Interviewer: The target is an ISAs1 family transposase from Escherichia coli.

Target sequence: MELKKLMEHISIIPDYRQAWKVEHKLSDILLLTICAVISGAEGWEDIEDLGETHLDFLRQYGDFENAIPVHDTIARVVSCISPAKFH

Starting minibinder: PGPKDVLIWIIEYLIAAGDAEELLYLLKTLGKGMKFSEKKFLKKLYKVIEEIAKKGEKDVIKEFLKALKKAGYTSKVFKKFYKKVKKLVN

Folding the sequences together gives this model.
């Protein structure tokens, strides 16, 4: 069993953003958020910090060419995929 | 909605998508990649599950417990974790 299956499941979630403006894929932001919450993140700033700490691991499964998004971006993107928007 | 709500949503989605046993394996794989021992990982996961129970979403936790039982884990640390989670939904 492998994180590839997790990434496949979360990649189905639509990304509403324009592709040419996107620095971080939705699936990568979700991967980051999952890892950070398991590590004890309490807020979006914690997610940014934990992402920086674990960047090498995250890059094994996500793109992260632009490293870790700022916490405002993380919060904004995640808010758009609230439970009412999961398909 | 906070970061913990995202984990709840993903857990619910993956359980609904069909294989809660793979969910546990995926979560343990994430813990290992984050360089947590099994004991430390399960302690962190318990805190997240405790928050889910406080929100009254015990059905998600019950489905997770079914997957754990099916997986047949035998370590003493895991059995202790299983018992603690079971108490949250009883």
């Amino acid at each position: 069993m492998e994180l590839k299956k997790l990434m496949e499941h979360i990649s189905i979630i639509p990304d509403y953003r324009q592709a040419w403006k996107v620095e971080h894929k939705l699936s990568d932001i979700l991967l980051l958020t999952i890892c950070a919450v398991i590590s004890g993140a309490e807020g979006w700033e914690d997610i940014e910090d934990l992402g920086e700490t674990h960047l090498d691991f995250l890059r094994q499964y996500g793109d992260f060419e632009n490293a870790i998004p700022v916490h405002d971006t993380i919060a904004r993107v995640v808010s758009c995929i609230s439970p009412a928007k999961f398909h | 909605p906070g970061p913990k709500d995202v984990l709840i949503w993903i857990i619910e989605y993956l359980i609904a998508a069909g294989d809660a046993e793979e969910l546990l394996y995926l979560l343990k794989t994430l813990g290992k990649g984050m360089k947590f021992s099994e004991k430390k990982f399960l302690k962190k996961l318990y805190k997240v599950i405790e928050e889910i129970a406080k929100k009254g979403e015990k059905d998600v936790i019950k489905e997770f417990l079914k997957a754990l039982k099916k997986a047949g884990y035998t370590s003493k640390v895991f059995k202790k974790f299983y018992k603690k989670v079971k108490k949250l939904v009883n």

Designer: All structures and outcomes here are computed, not measured.

Interviewer: Is the binder mutant L14Q with L26R beneficial, detrimental or neutral?

Designer: Detrimental, by prediction, so the start remains the incumbent. Leucines in binder helices 1 and 2 become polar or charged. Neither design is placed reliably on the target, so contacts cannot explain the result.

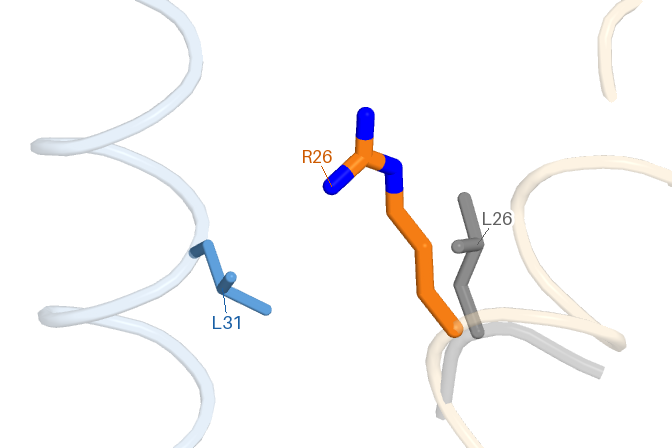
L26R near target L31, with the old binder laid onto the new pose, the old side chain gray, the new one orange and the target blue. Throughout, dashed lines are the polar contacts of just the one model drawn; the discussion ignores those that don't recur across predictions.

Interviewer: Would A17L with E22Y compromise the binder's hold?

Designer: Unlikely; the predicted hold is about the same, and neither is kept. Binder L17, in helix 1, meets target H9, while Y22, in helix 2, hydrogen-bonds to the target backbone at E2, K5 and L6, without evident benefit.

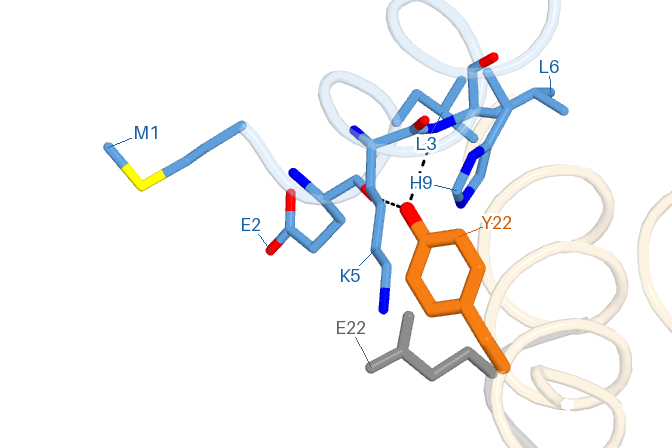
E22Y with target E2, K5, L6 and H9.

Interviewer: Is L30I with K44N expected to keep, gain or lose binding?

Designer: It is expected to gain greatly, and becomes the incumbent. The binder now has a defined pose. Its I30, in helix 2, nestles against hydrophobic target L3, C35 and I38. Its N44, in helix 3, touches target I38 and G40 and hydrogen-bonds to the I38 backbone. Either substitution, or both, could be responsible.

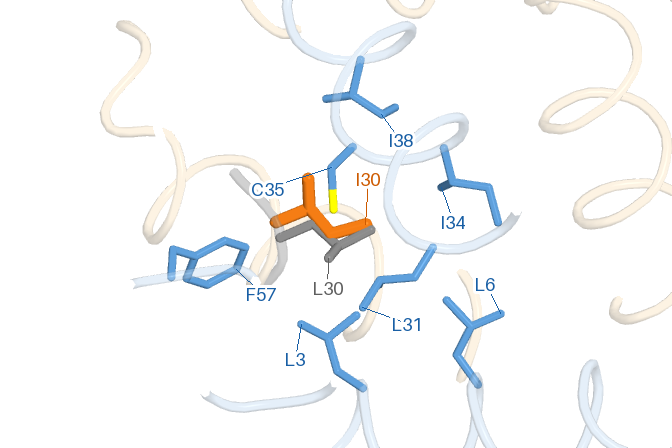
L30I with target L3, C35 and I38.

Interviewer: Does D19T enhance binding?

Designer: No, it reduces predicted binding and is dropped. Binder D19, in helix 2, only grazes target H9, and threonine has no lasting partner. Binder V6 and I10 lose target I34 and L6 respectively, so the cost may be indirect.

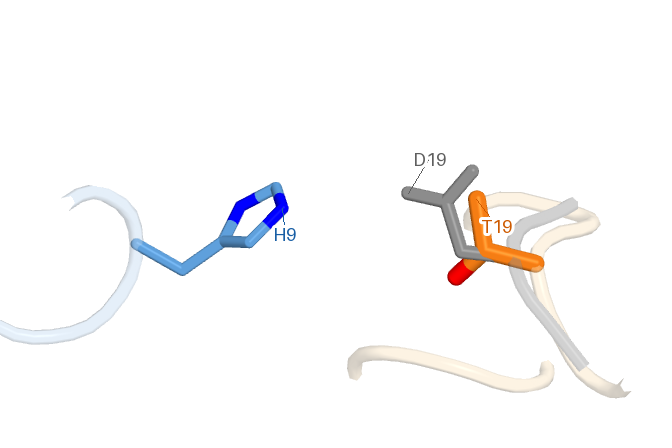
D19T with target H9.

Interviewer: True or false: G2N would outperform the incumbent.

Designer: False; they are predicted to tie, so glycine stays. Either residue in this binder loop merely brushes target W44.

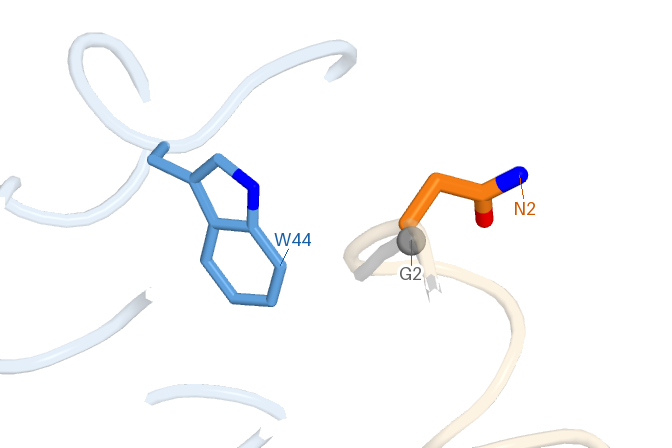
G2N with target W44.

Interviewer: Suppose Y13R and L26Y were introduced. What would happen?

Designer: Binding is predicted to improve, and both are carried forward. Binder Y26 keeps leucine's contacts with target L3 and L6, adds K5, and hydrogen-bonds to the L6 backbone, which a leucine side chain cannot do. In helix 1, binder R13 trades tyrosine's hydrogen bond with target H9 for contact with I12. Their contributions cannot be separated.

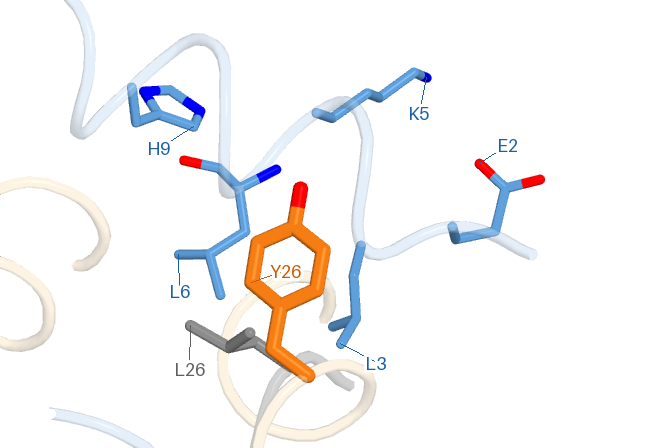
L26Y with target L3, K5 and L6.

Interviewer: Which label fits L7A with N44E: beneficial, detrimental or neutral?

Designer: Detrimental, as modelled, so the incumbent stands. In binder helix 1, the shorter A7 touches target I34 and V37 but no longer I38. Binder E44 loses asparagine's hydrogen bonds to the target backbone at I38 and S39, and brings negative charge near target E42. Either could hurt.

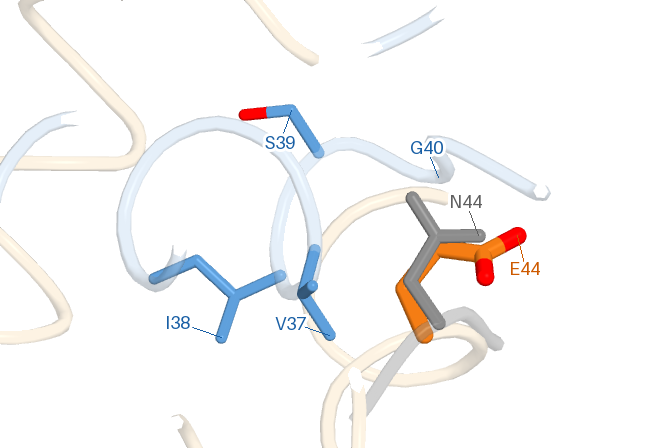
N44E with target I38, S39 and G40.

Interviewer: Would R13S with M34T loosen the hold?

Designer: Unlikely; the computed hold hardly changes, and neither is adopted. In helix 2, binder T34 still touches target H54 but loses C35 and F57. Binder S13 leaves target I12 and hydrogen-bonds to H9 and the F86 backbone, which may compensate.

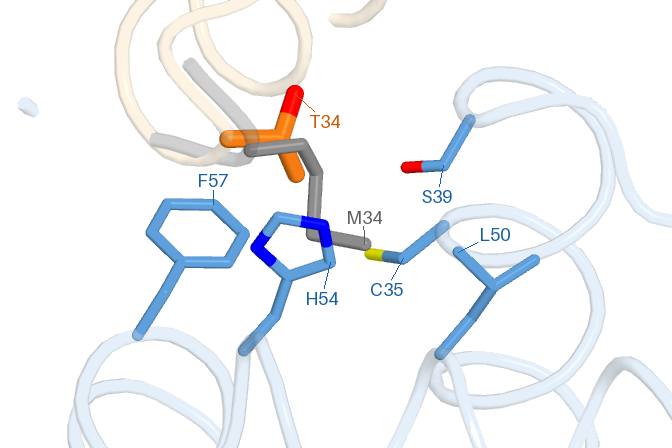
M34T with target C35, H54 and F57.

Interviewer: Should V6M with E22L keep, gain or lose binding?

Designer: It is predicted to lose heavily and is discarded. In the incumbent, V6 in helix 1 sits against target L30, T33 and I34, and binder E22 hydrogen-bonds to target H9. The mutant has no reliable placement. Methionine may fit poorly, and leucine cannot make that bond, but neither is tested alone.

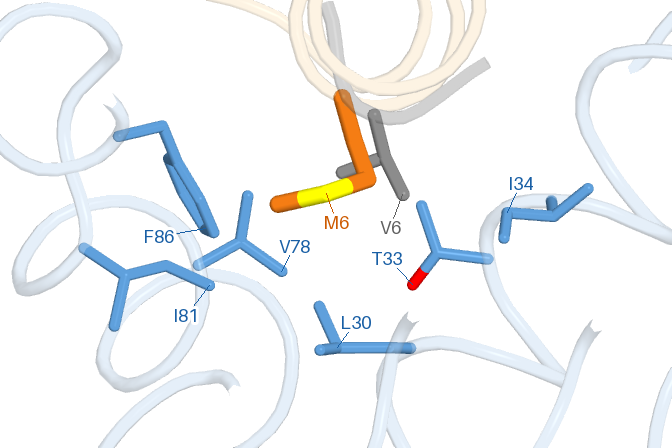
V6M with target L30, T33, I34 and V78.

Interviewer: Does I30N strengthen binding?

Designer: No, predicted binding weakens, so isoleucine stays. Binder N30 gives up target L3, C35 and I38 and finds no stable replacement. A polar amide probably suits this hydrophobic patch poorly.

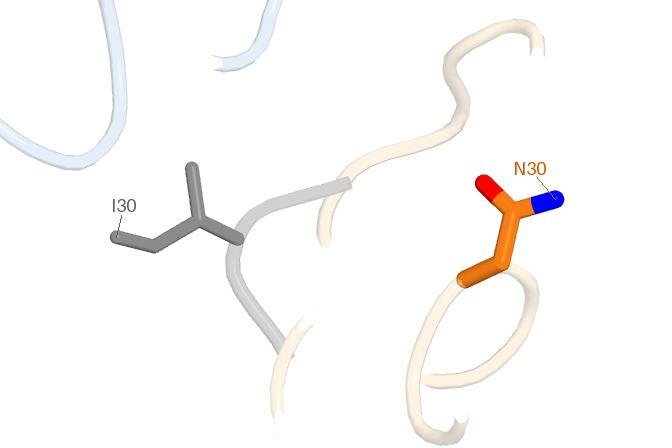
I30N, with the old binder laid onto the new pose.

Interviewer: True or false: L14F with M34F would beat the incumbent.

Designer: False; the prediction is a tie, and neither is kept. Binder F14 reaches target K5 and L6 as well as H9. Binder F34 covers target C35, H54 and F57 as methionine does, though a backbone hydrogen bond to H54 disappears. The rings seem to fit without net advantage.

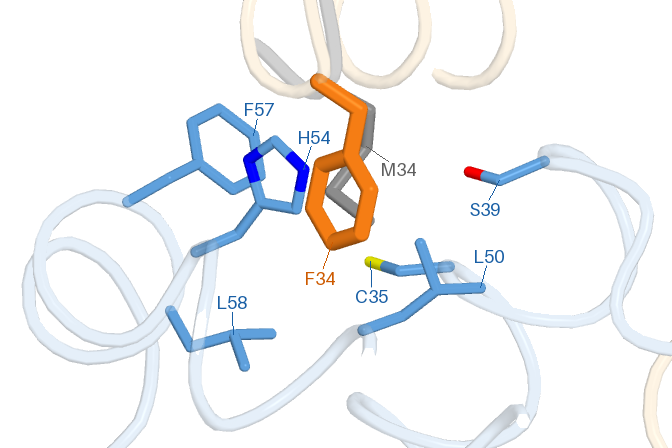
M34F with target C35, H54 and F57.

Interviewer: What would happen if E12Y and F36L were introduced?

Designer: Modelled binding improves, making this the incumbent. In the loop after binder helix 2, L36 touches target I38 and S39, where phenylalanine reaches only S39. In helix 1, binder E12 skims target F86, while Y12 has no consistent contact. The added loop packing is a plausible cause, but the substitutions come together.

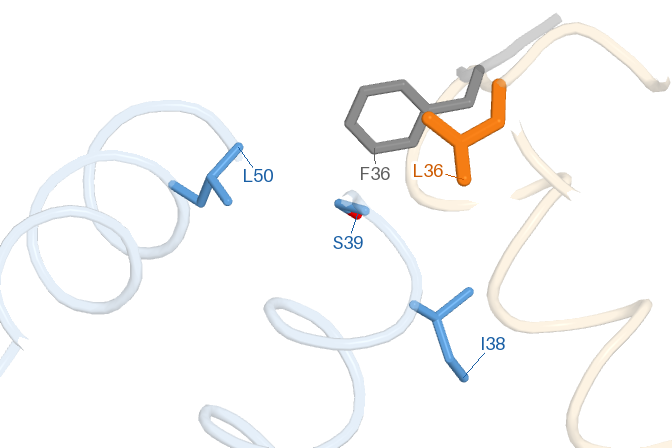
F36L with target I38, S39 and L50.

Interviewer: Choose a label for Y26E: beneficial, detrimental or neutral.

Designer: Beneficial, by prediction, and it is carried forward. The incumbent's Y26 lies against target L3, K5 and L6. Glutamate touches target E2, L3 and K5, and hydrogen-bonds to the backbone of K4, K5 and L6. Those three begin a target helix, where backbone NH groups lack helical partners, so the carboxylate probably caps that end.

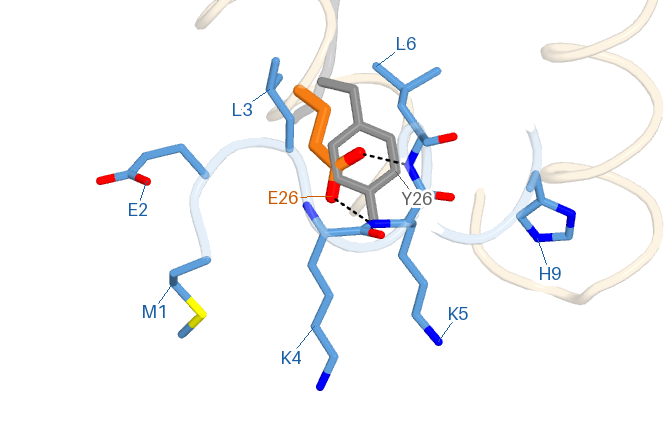
Y26E with target L3, K4, K5 and L6.

Interviewer: Would F41Y with K47T compromise the hold?

Designer: Unlikely; the predicted hold is similar, and the incumbent stays. Both sit in binder helix 3. Either ring at 41 rests on target I38. Binder K47's salt bridge to target E42 goes, as does binder K4's, suggesting those bridges are dispensable here.

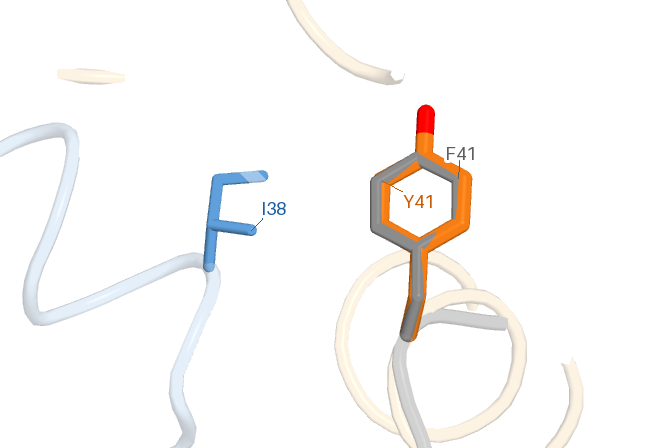
F41Y with target I38.

Interviewer: Is V6Y expected to keep, gain or lose binding?

Designer: It is expected to keep it, and valine stays. Binder Y6 retains target L30, T33 and V78, exchanges I34 for W44, and hydrogen-bonds to the V78 backbone. Since a large residue fits, bulk alone is unlikely to explain the V6M with E22L result.

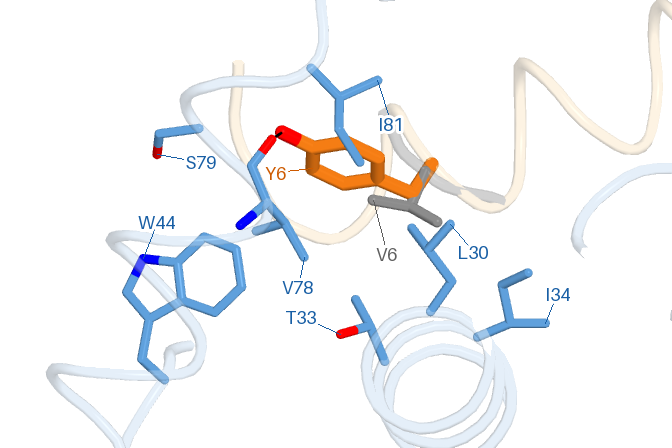
V6Y with target L30, T33, W44 and V78.

Interviewer: Does L14F with I30V enhance binding?

Designer: No, computed binding is essentially unaltered, and neither is retained. Binder F14 adds target L6 to K5 and H9. Binder V30 preserves isoleucine's contacts with target L3, C35 and I38, presumably because, unlike asparagine, it is still hydrophobic.

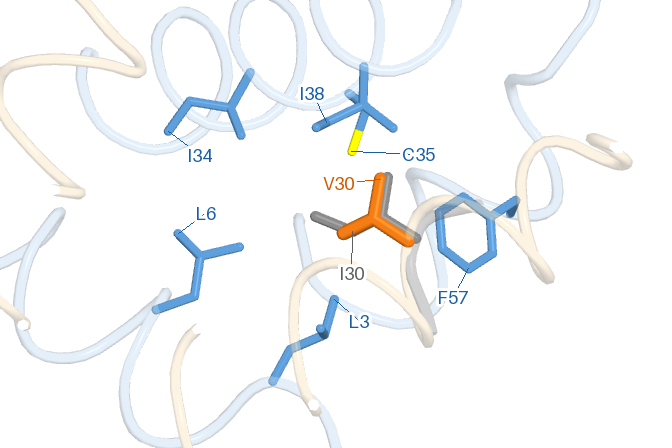
I30V with target L3, C35 and I38.

Interviewer: True or false: R13K with L36I would outperform the incumbent.

Designer: False; a predicted tie leaves the incumbent in place. Binder K13 loses arginine's hydrogen bond to target H9, but still touches H9 and F86 and bonds to the F86 backbone. Binder I36 meets target I38 and S39 just as leucine does.

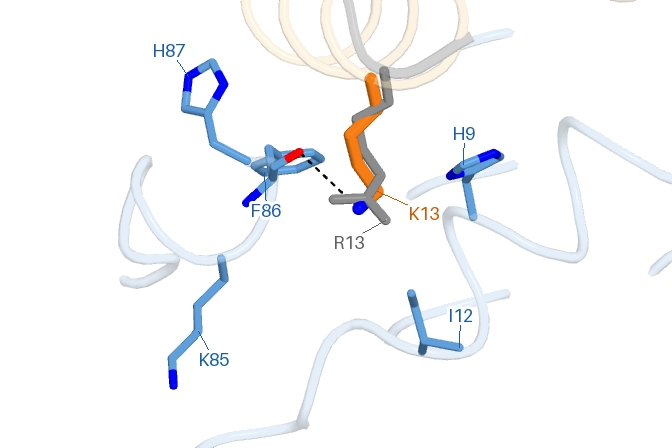
R13K with target H9 and F86.

Interviewer: Suppose the binder carried R13Q and N44R. What then?

Designer: Little change is predicted, so neither is adopted. Binder Q13 keeps only its packing against target H9. Binder R44 lies along target I38, S39 and G40, keeping the hydrogen bond to the S39 backbone but not to I38. Unlike glutamate, arginine can donate such bonds and should not repel target E42.

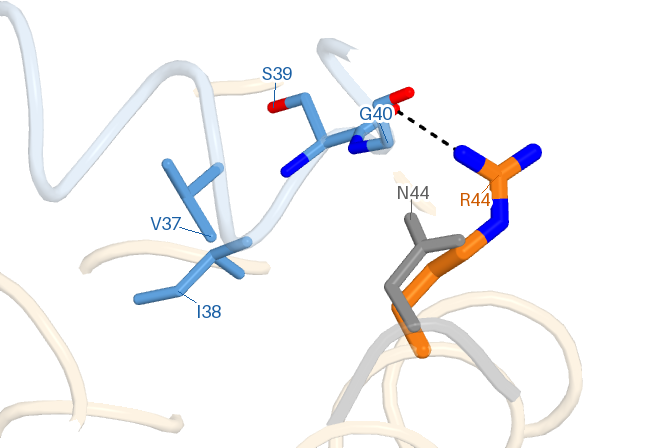
N44R with target I38, S39 and G40.

Interviewer: Is K4R beneficial, detrimental or neutral?

Designer: Neutral, as modelled, so lysine stays. Either positive side chain in binder helix 1 forms a salt bridge with target E42.

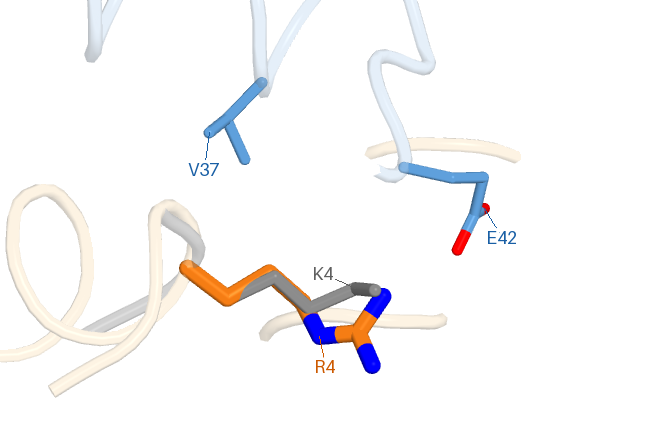
K4R with target V37 and E42.

Interviewer: Which design ranks best overall?

Designer: The one carrying E12Y, Y13R, L26E, L30I, F36L and K44N relative to the start. It is predicted to bind far better than the start, with a confidently modelled interface.

Its sequence: PGPKDVLIWIIYRLIAAGDAEELLYELKTIGKGMKLSEKKFLKNLYKVIEEIAKKGEKDVIKEFLKALKKAGYTSKVFKKFYKKVKKLVN

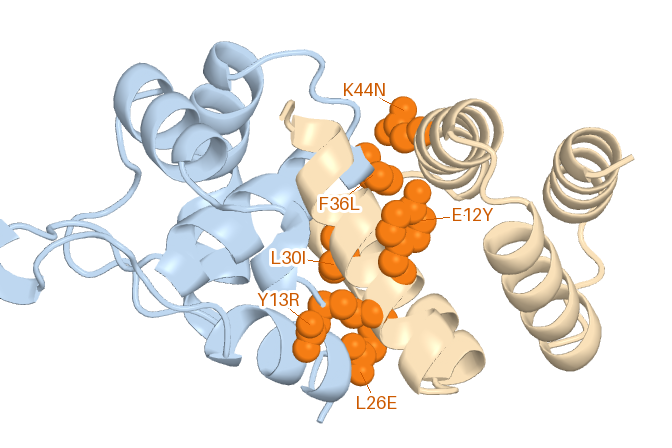
The whole final complex, with the target pale blue, the binder pale orange and side chains that differ from the start as orange spheres.

Interviewer: What does this target want from a binder?

Designer: The predictions favor hydrophobic packing flanked by hydrogen bonds to the target backbone. The clearest preferences are glutamate at binder position 26, facing the helix end at target K4 to L6, and a branched hydrophobic residue at binder 30, against target L3, C35 and I38.

In the best model, binder L7, L27, L36 and F41 also surround target I38, binder M34 covers target C35, H54 and F57, and binder V6, W9 and I10 line the target surface from I34 to V78 and F86. Binder 44 appears to suit a hydrogen-bond donor such as asparagine or arginine. Binder 13 seems tolerant, and the salt bridges to target E42 appear to add little.

The predictions argue against asparagine at binder 30 and threonine at 19. They also disfavor L14Q with L26R, L7A with N44E and especially V6M with E22L, though only as pairs.